The target was a DUF4440 domain-containing protein from Methanobacteriaceae, and the sequence used may represent a single domain of it. Its binding site lay mainly on β-strands, with contributions from neighbouring helices and loops. The binder was a nanobody (VHH) of 123 residues.

Target sequence: MTKVEVINKKALKESEEEVLERFKEFQMAMIEKDSVRLDEIMSENYTLTHMSGKTQTKQEYIDEIMDGTLNYYKSTINNPQITILDGNKAILKADVTLDAKVYGMKGTWTLHSTQSMEKIDNKWYMSKWDN

Starting nanobody: QLQLQESGPGLVKPSETLSLTCTVSGGSISSGLYAWSWIRQPPGKGLEWIGHILSNGYTDYNPSLENRVTISVDTSKNQFSLKLSSVTAADTAVYYCARYPLIGGYTSDSGYRGQGTLVTVSS

A model of the two together, with the target as the first chain:
């Protein structure tokens, strides 16, 4: 079984394909616990804000993957929609289904996900450019 | 369908303890894979995470509040609660309880939030 899948993908422009490919790389790095790759893909100032308002820094997130607090086994990216702004900003929206064990709880979740990305030196990074 | 409803006093005196309860209906607190959370929004400001409790008893609190916060659950009443001690005017806010999946390295809107209750800290 493929660990990262994309389903219901429509035709994408080249820049949109690049954004999707970086998002897939992030999913694989999460699953493989590849801290070097995670560090490369996430911008230095990246933070994650959950629905609860809880925030995580890049290093906090990587640390939790590496210490076994967060474990991901499969990611299915459904119907990815990418909007490119100003040539160097992007928003990816998708329904993402994750098989995971997080904070001691194992299960499968589907999330309505929004991920901001920014192009720096001709390469896309996960970032928080959209405030 | 799942619903969350905040309850508790709307006025609290400085230095006292703010105490709120979230009553959950249409689903069980002890089921599943969710964070049961407290958040607040001070007037004119953004949402601030206070903390959460998981079904397995794990708690996590905002570091800026953690020495004043206790979150607990009463599964027999299908409720979870917030106590915030030593309040000041800065703790005046609309307080929300929420449920969300605690997963992923990106933003998600797959959660539920109550309607909110205003708590004013005033002498």
């Amino acid at each position: 079984m493929t660990k990262v899948e994309v389903i219901n993908k429509k035709a994408l422009k080249e820049s949109e394909e690049e954004v999707l490919e970086r998002f897939k790389e992030f999913q694989m790095a999460m699953i493989e616990k590849d801290s070097v790759r995670l560090d490369e893909i996430m911008s230095e100032n990246y933070t994650l804000t959950h629905m609860s308002g809880k925030t995580q820094t890049k290093q906090e997130y990587i640390d939790e993957i590496m210490d076994g607090t967060l474990n991901y086994y499969k990611s299915t990216i459904n119907n990815p929609q990418i909007t490119i702004l100003d040539g160097n900003k992007a928003i990816l929206k998708a329904d993402v289904t994750l098989d995971a064990k997080v904070y001691g709880m194992k299960g499968t979740w589907t999330l309505h996900s929004t991920q901001s990305m920014e192009k720096i030196d001709n390469k896309w990074y996960m970032s928080k450019w959209d405030n | 369908q799942l619903q969350l409803q905040e309850s508790g006093p709307g006025l609290v005196k400085p230095s006292e303890t703010l105490s709120l309860t979230c009553t959950v209906s249409g689903g069980s607190i002890s089921s599943g894979l969710y964070a049961w959370s407290w958040i607040r929004q001070p007037p004119g400001k953004g949402l601030e995470w206070i903390g959460h409790i998981l079904s397995n008893g794990y708690t996590d609190y905002n570091p800026s509040l953690e020495n004043r916060v206790t979150i607990s659950v009463d599964t027999s009443k299908n409720q979870f609660s917030l106590k915030l001690s030593s309040v000041t005017a800065a703790d005046t806010a609309v307080y929300y309880c929420a449920r969300y999946p605690l997963i992923g390295g990106y933003t998600s809107d797959s959660g539920y939030r109550g309607q909110g209750t205003l708590v004013t800290v005033s002498s």

All structures and binding outcomes described here were computed, not measured. Residues are numbered sequentially along each chain, without an antibody numbering scheme. Each mutant was made from, and compared with, the best design at that point, termed the baseline.

In the starting model, CDR3 placed Ile103 and Tyr106 against a largely hydrophobic target surface around Leu98 and Leu111. CDR2 gathered around target Tyr103 and formed a salt bridge from Asp60 to target Lys54. Leu33 of CDR1 lay on target Trp109, and the framework residues Ile39 and Trp49 met target Ser52.

Assessment of Leu102→Ala, in CDR3, suggested much better predicted binding. The leucine had rested against target Tyr103, whereas alanine only grazed that residue and its neighbours. Binder Ile103 gained a backbone hydrogen bond to target Tyr72, although some packing on target Gly53 and His112 was lost. The leucine may have been an awkward shape for this space, so that removing it let the loop settle. This mutant became the baseline.

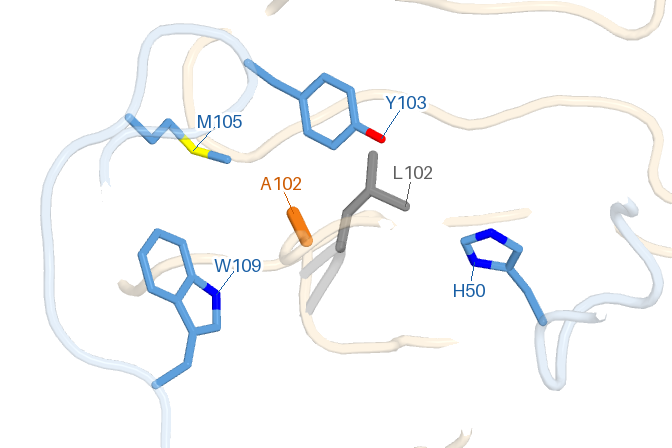
Leu102→Ala, with the old side chain in gray, the new one in orange and target His50, Tyr103, Met105 and Trp109 in blue. The close-ups each come from a single predicted structure, whose polar contacts are dashed; the text counts only contacts that most of the models share.

The model estimated that Ile103→Leu, at the adjacent CDR3 position, greatly diminished binding. Leucine still reached target Val102, Trp109 and Leu111, but the packing against target Tyr72 and Leu98 disappeared, as did the backbone hydrogen bond to Tyr72. Because the side chains are isomers, the loss pointed to shape, with the β-branched isoleucine apparently fitting this hydrophobic patch more closely. Ile103 was retained.

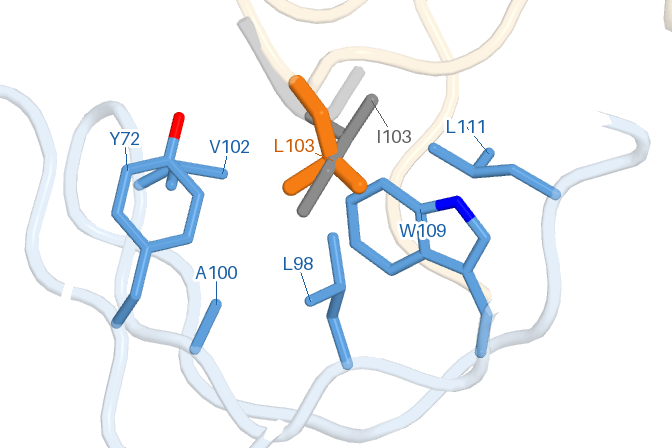
Ile103→Leu among target Tyr72, Leu98, Val102, Trp109 and Leu111.

Two changes were then made together, Leu33→Tyr in CDR1 and Gly111→Tyr in CDR3, and the predicted outcome was a decline in binding. Tyr33 kept the contacts of the leucine and added packing and a hydrogen bond at target Lys106, the latter to its backbone. Tyr111 lay against target Met51 and Ser52, where glycine had made little contact. However, binder Ser110 lost its hydrogen bond to the backbone of target His112. That loss may have outweighed the gains, but neither change could be blamed individually, and neither was kept.

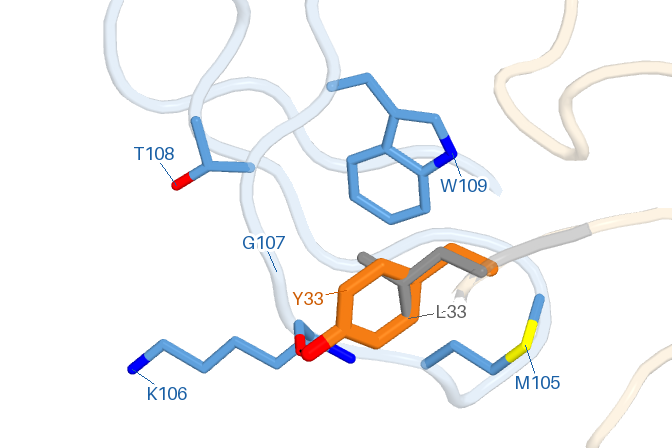
Leu33→Tyr beside the target segment from Met105 to Trp109.

The pairing of Leu54→Ile in CDR2 with Gly111→Asp in CDR3 was flagged for a large predicted loss of affinity. Ile54 contacted target Tyr103 and Met105, as leucine had, while Asp111 brought a carboxylate against the nonpolar target Met51. Binder Leu33 lost its packing on target Met105 and Gly107, and the hydrogen bond from binder Ser110 to target His112 again disappeared. Either the altered branching or the poorly matched charge could have been responsible. The baseline was unchanged.

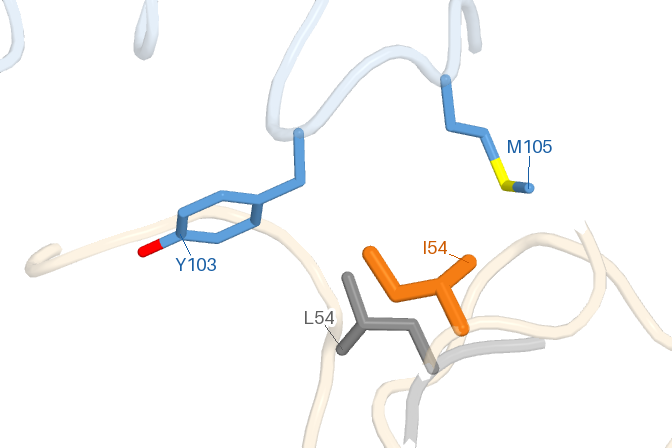
Leu54→Ile with target Tyr103 and Met105.

The next mutant carried Gly105→Ser in CDR3, which was predicted to hurt binding severely. Glycine had only brushed the target, whereas serine packed against target Leu48 and Tyr61 and hydrogen-bonded to target Gln56. These added contacts did not explain the result. The loop may need a backbone conformation or a close approach that glycine permits more readily, and the glycine was kept.

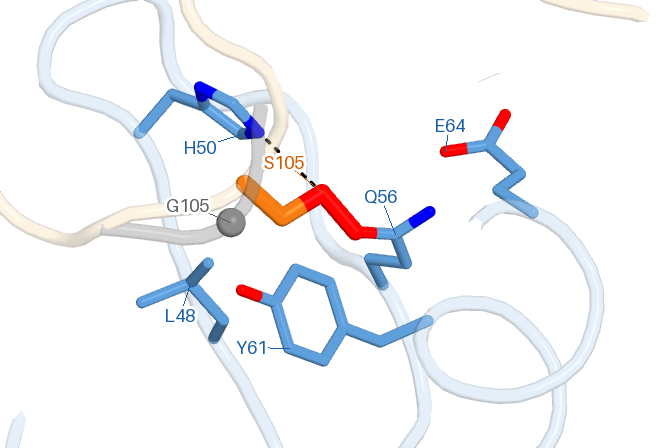
Gly105→Ser near target Leu48, His50, Gln56 and Tyr61.

In the case of Asp109→Phe, also in CDR3, modelled binding suffered. The backbone of the aspartate had been hydrogen-bonded to that of target His112. Phenylalanine lost this bond and made only glancing contact with target Met51 and His112, while binder Ser110 also lost its bond to His112. The ring probably displaced this stretch of the loop without finding useful packing, and it was not carried forward.

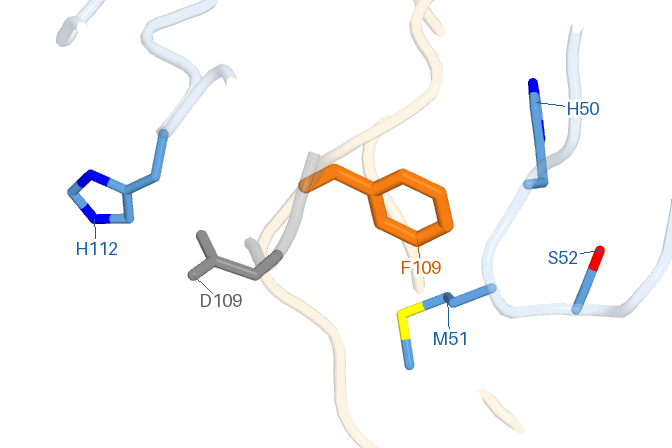
Asp109→Phe with target His50, Met51, Ser52 and His112.

Evaluation of Ala102→Trp together with Ser110→Leu, both in CDR3, suggested better predicted binding. Where alanine had scarcely reached the target, tryptophan packed against target His50, Lys54 and Tyr103 and hydrogen-bonded to Tyr103, interactions suited to a broad ring bearing an NH donor. Leu110 exchanged the serine's hydrogen bond to target His112 for packing on target Met51 and Ser52. Binder His52 also met target Lys54, and the backbone of binder Gly105 bonded to target Gln56. This comparison could not divide the credit, and both changes entered the baseline.

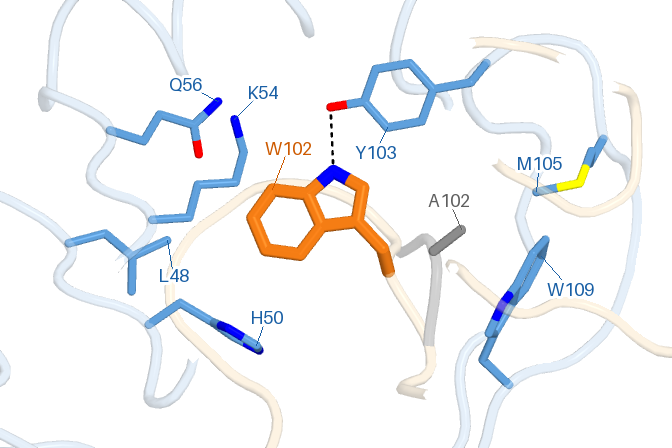
Ala102→Trp among target His50, Lys54, Gln56 and Tyr103.

By the model's estimate, Gly104→Pro in CDR3 sharply diminished binding. The glycine had sat in light contact with target Gln56, Tyr61, Leu70, Tyr72 and Tyr103. The mutant could not be placed reliably on the target, so its contacts were unknown. Proline restricts the backbone and removes its amide hydrogen while adding bulk, any of which might have disrupted the loop. Gly104 remained.

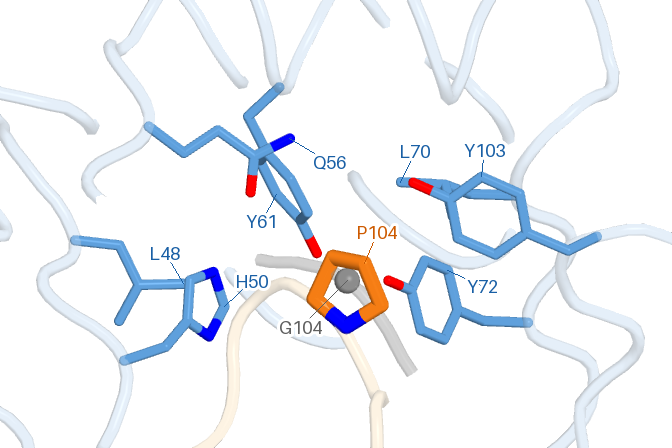
Gly104→Pro surrounded by target Gln56, Tyr61, Leu70, Tyr72 and Tyr103.

A single change, Trp102→Ala, was made with Leu110 left in place, and the computed outcome was a decline in binding. The ring's packing and its hydrogen bond to target Tyr103 vanished, along with the contacts of binder His52 with target Lys54 and of binder Leu110 with target Ser52. This reversion isolated a contribution from the tryptophan, which was retained. Since alanine had earlier outperformed leucine, size alone could not explain position 102; a flat ring able to donate a hydrogen bond seemed to fit where a branched aliphatic group did not.

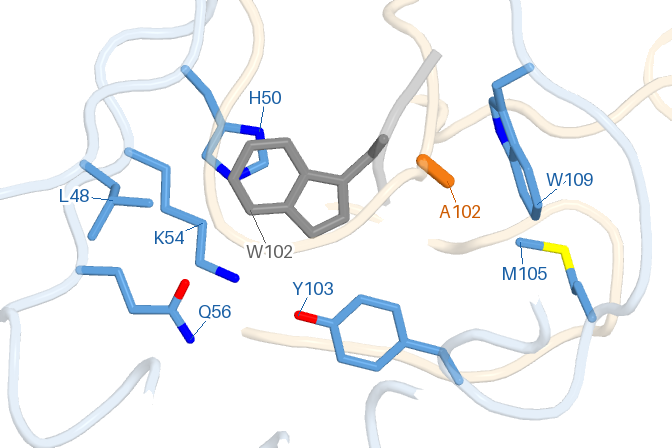
Trp102→Ala with target His50, Lys54, Tyr103 and Trp109.

Ser55→Trp in CDR2, combined with Thr107→Lys in CDR3, was flagged for a large computed loss of affinity. The serine had lain at the edge of target Met105, and the threonine close to target Leu48, Leu111 and Trp129. No dependable model of the mutant complex emerged. Excess bulk in CDR2 and a long charged side chain near hydrophobic residues were both plausible causes, but they could not be separated. Both changes were discarded.

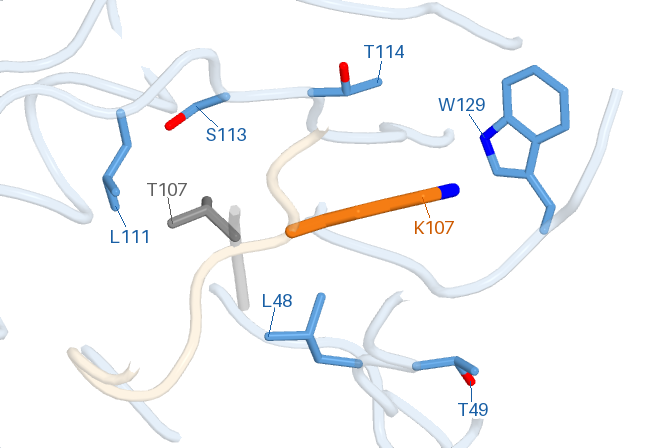
Thr107→Lys near target Leu48, Leu111, Ser113 and Trp129.

Another CDR3 mutant, Leu110→Val, was expected to hurt binding greatly. Leucine had covered target Met51 and Ser52, but with valine the binder's position became uncertain. Valine is shorter and branches next to the backbone, so it may have fallen short of that surface or strained the loop. The baseline kept its leucine.

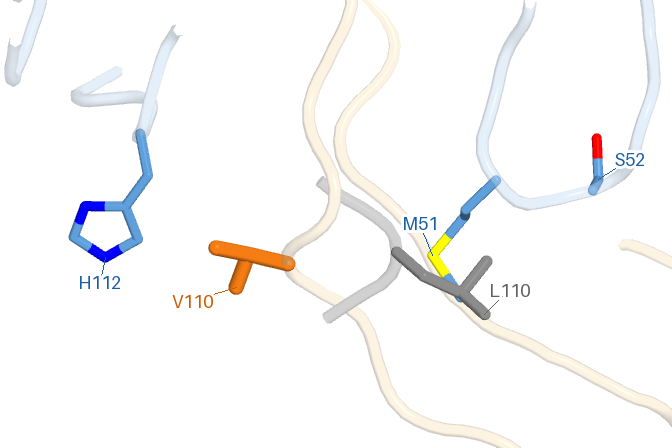
Leu110→Val beside target Met51, Ser52 and His112.

As for Tyr100→Lys, near the start of CDR3, predicted binding suffered heavily. The tyrosine had lain against target His50 and Ser52, and the mutant gave no trustworthy arrangement for comparison. A flexible, charged chain was presumably a poor substitute for an aromatic face at this position, and Tyr100 stayed.

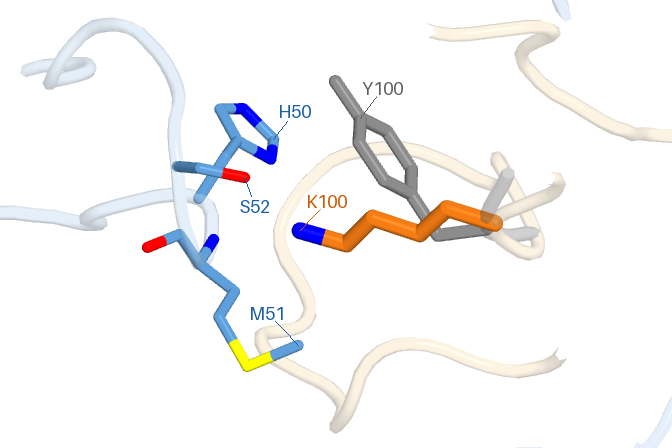
Tyr100→Lys with target His50, Met51 and Ser52.

Assessment of Gly104→Tyr suggested far poorer predicted binding. Glycine had made only light contact around target Tyr61, Leu70 and Tyr72, and the tyrosine mutant could not be positioned with confidence. Taken with the proline result, this implied that the position had little room for a side chain or depended on glycine's backbone freedom. The change was rejected.

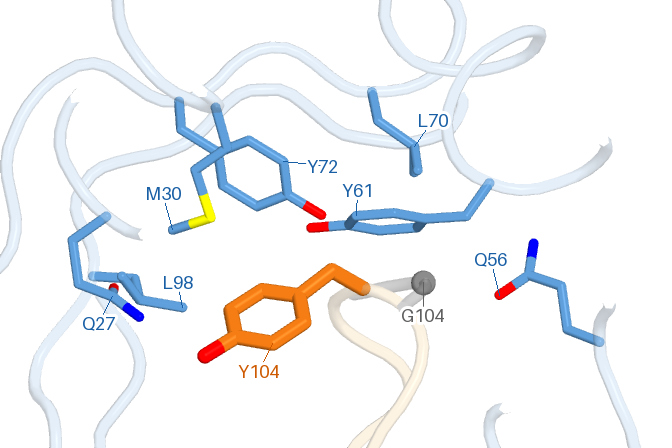
Gly104→Tyr among target Gln27, Met30, Tyr61, Leu70 and Tyr72.

The model estimated that Asn56→Asp, in CDR2, strongly diminished binding. Asparagine had hydrogen-bonded to the backbone of target Tyr103 and packed against target Met105; the mutant's contacts could not be established. Aspartate has nearly the same shape but replaces a hydrogen-bond donor with a negative charge, which would be unfavorable if it faced a backbone carbonyl. Asn56 was kept.

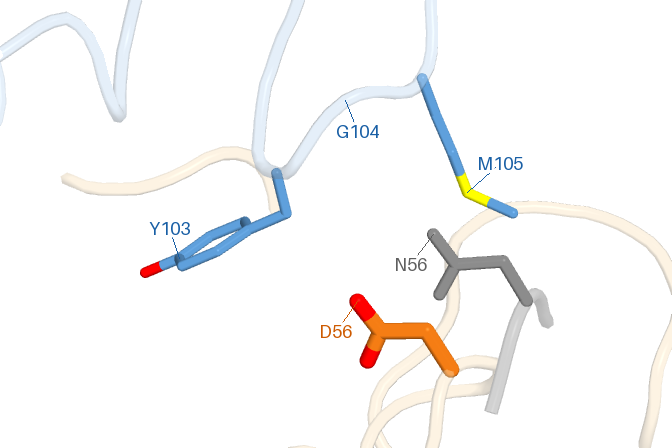
Asn56→Asp beside target Tyr103, Gly104 and Met105.

The change Leu54→Phe was made in CDR2, and the predicted outcome was an improvement in binding. Phenylalanine contacted the same target residues as leucine, Tyr103 and Met105, while binder Tyr106 gained packing against target Val96 and Ser113. Aromatic rings pair well with both tyrosine and methionine, so the ring may have offered a better surface than leucine or the isoleucine tried earlier in a double mutant. This mutant became the baseline.

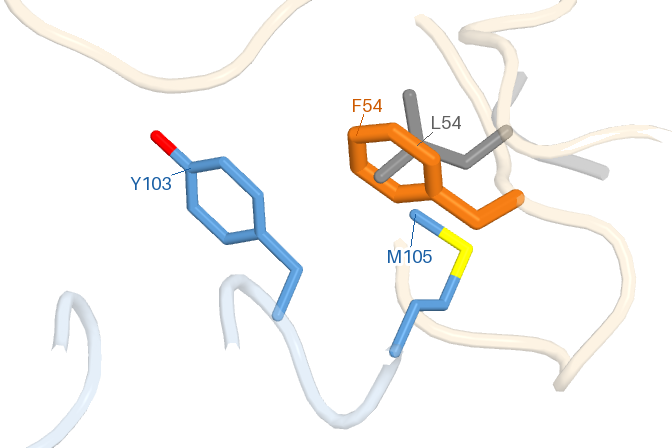
Leu54→Phe with target Tyr103 and Met105.

Leu110→Thr, in CDR3, was flagged for a predicted loss of affinity. In place of leucine's packing on target Met51 and Ser52, threonine merely skimmed Met51, and binder Ser108 lost its backbone and side-chain hydrogen bonds to target His50. Threonine, like valine, is short and β-branched, and the two results suggested that leucine's reach and shape mattered more than hydrophobicity alone. Leu110 was again retained.

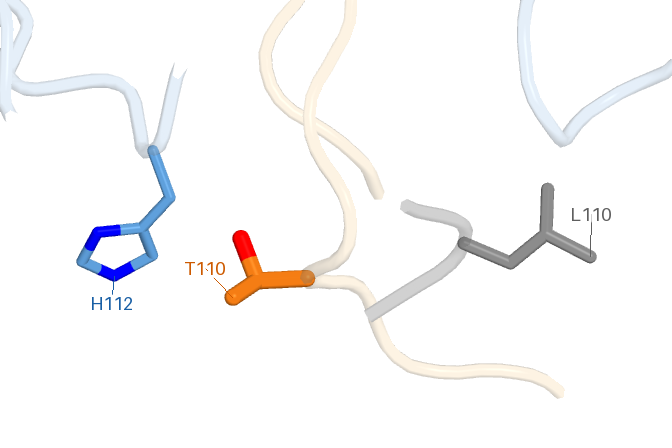
Leu110→Thr near target His112, with the old binder superimposed on the new pose.

With Tyr58→Met, in CDR2, modelled binding suffered greatly. Both side chains packed against target Tyr103, so the contacts did not account for the difference. A rigid ring may have supported that tyrosine better than a flexible thioether could. The change was not adopted.

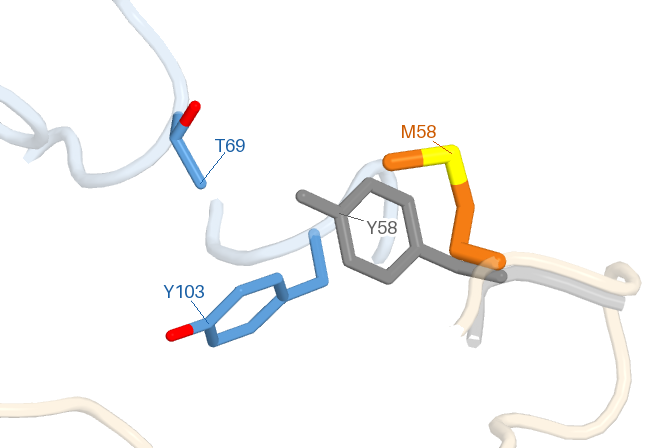
Tyr58→Met with target Thr69 and Tyr103.

The best design overall therefore carried Leu54→Phe, Leu102→Trp and Ser110→Leu. It was predicted to bind far better than the starting nanobody, and its interface was modelled with confidence.

Final nanobody: QLQLQESGPGLVKPSETLSLTCTVSGGSISSGLYAWSWIRQPPGKGLEWIGHIFSNGYTDYNPSLENRVTISVDTSKNQFSLKLSSVTAADTAVYYCARYPWIGGYTSDLGYRGQGTLVTVSS

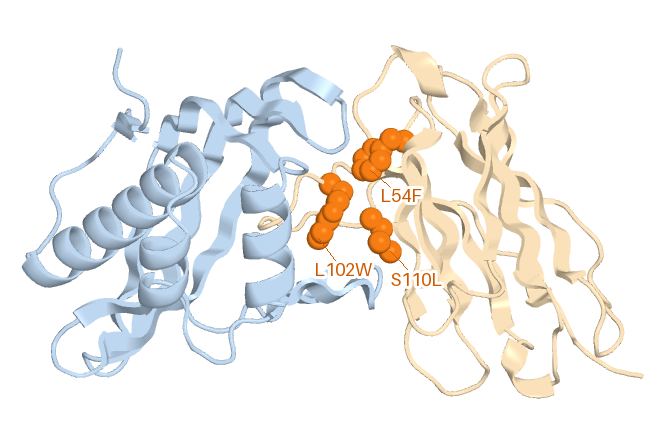
The whole final complex, with the target in pale blue, the binder in pale orange and the side chains that differ from the start as orange spheres.

Taken together, the predictions favored a binder that surrounded target Tyr103 with aromatic side chains at positions 54, 58 and 102, and offered its backbone a neutral amide from Asn56. In CDR3 they favored isoleucine at 103 on the hydrophobic patch around target Leu98 and Trp109, with tyrosine at 100 and leucine at 110 against the target segment from His50 to Ser52. Binder Leu33, Asp60, Tyr106 and Ser108 supplied further packing and polar contacts in the final model, although none was tested alone.

The predictions disfavored replacing the glycines at binder positions 104 and 105, whose backbones ultimately bonded to target Tyr72 and Gln56, respectively. They also argued against aspartate at 56, lysine at 100, a bulky ring at 109 and short β-branched residues at 110. Extra contacts and chemically conservative changes were not reliably beneficial: the modelled site favored closely matched side-chain shapes on a CDR3 loop that kept its backbone hydrogen bonds to the target.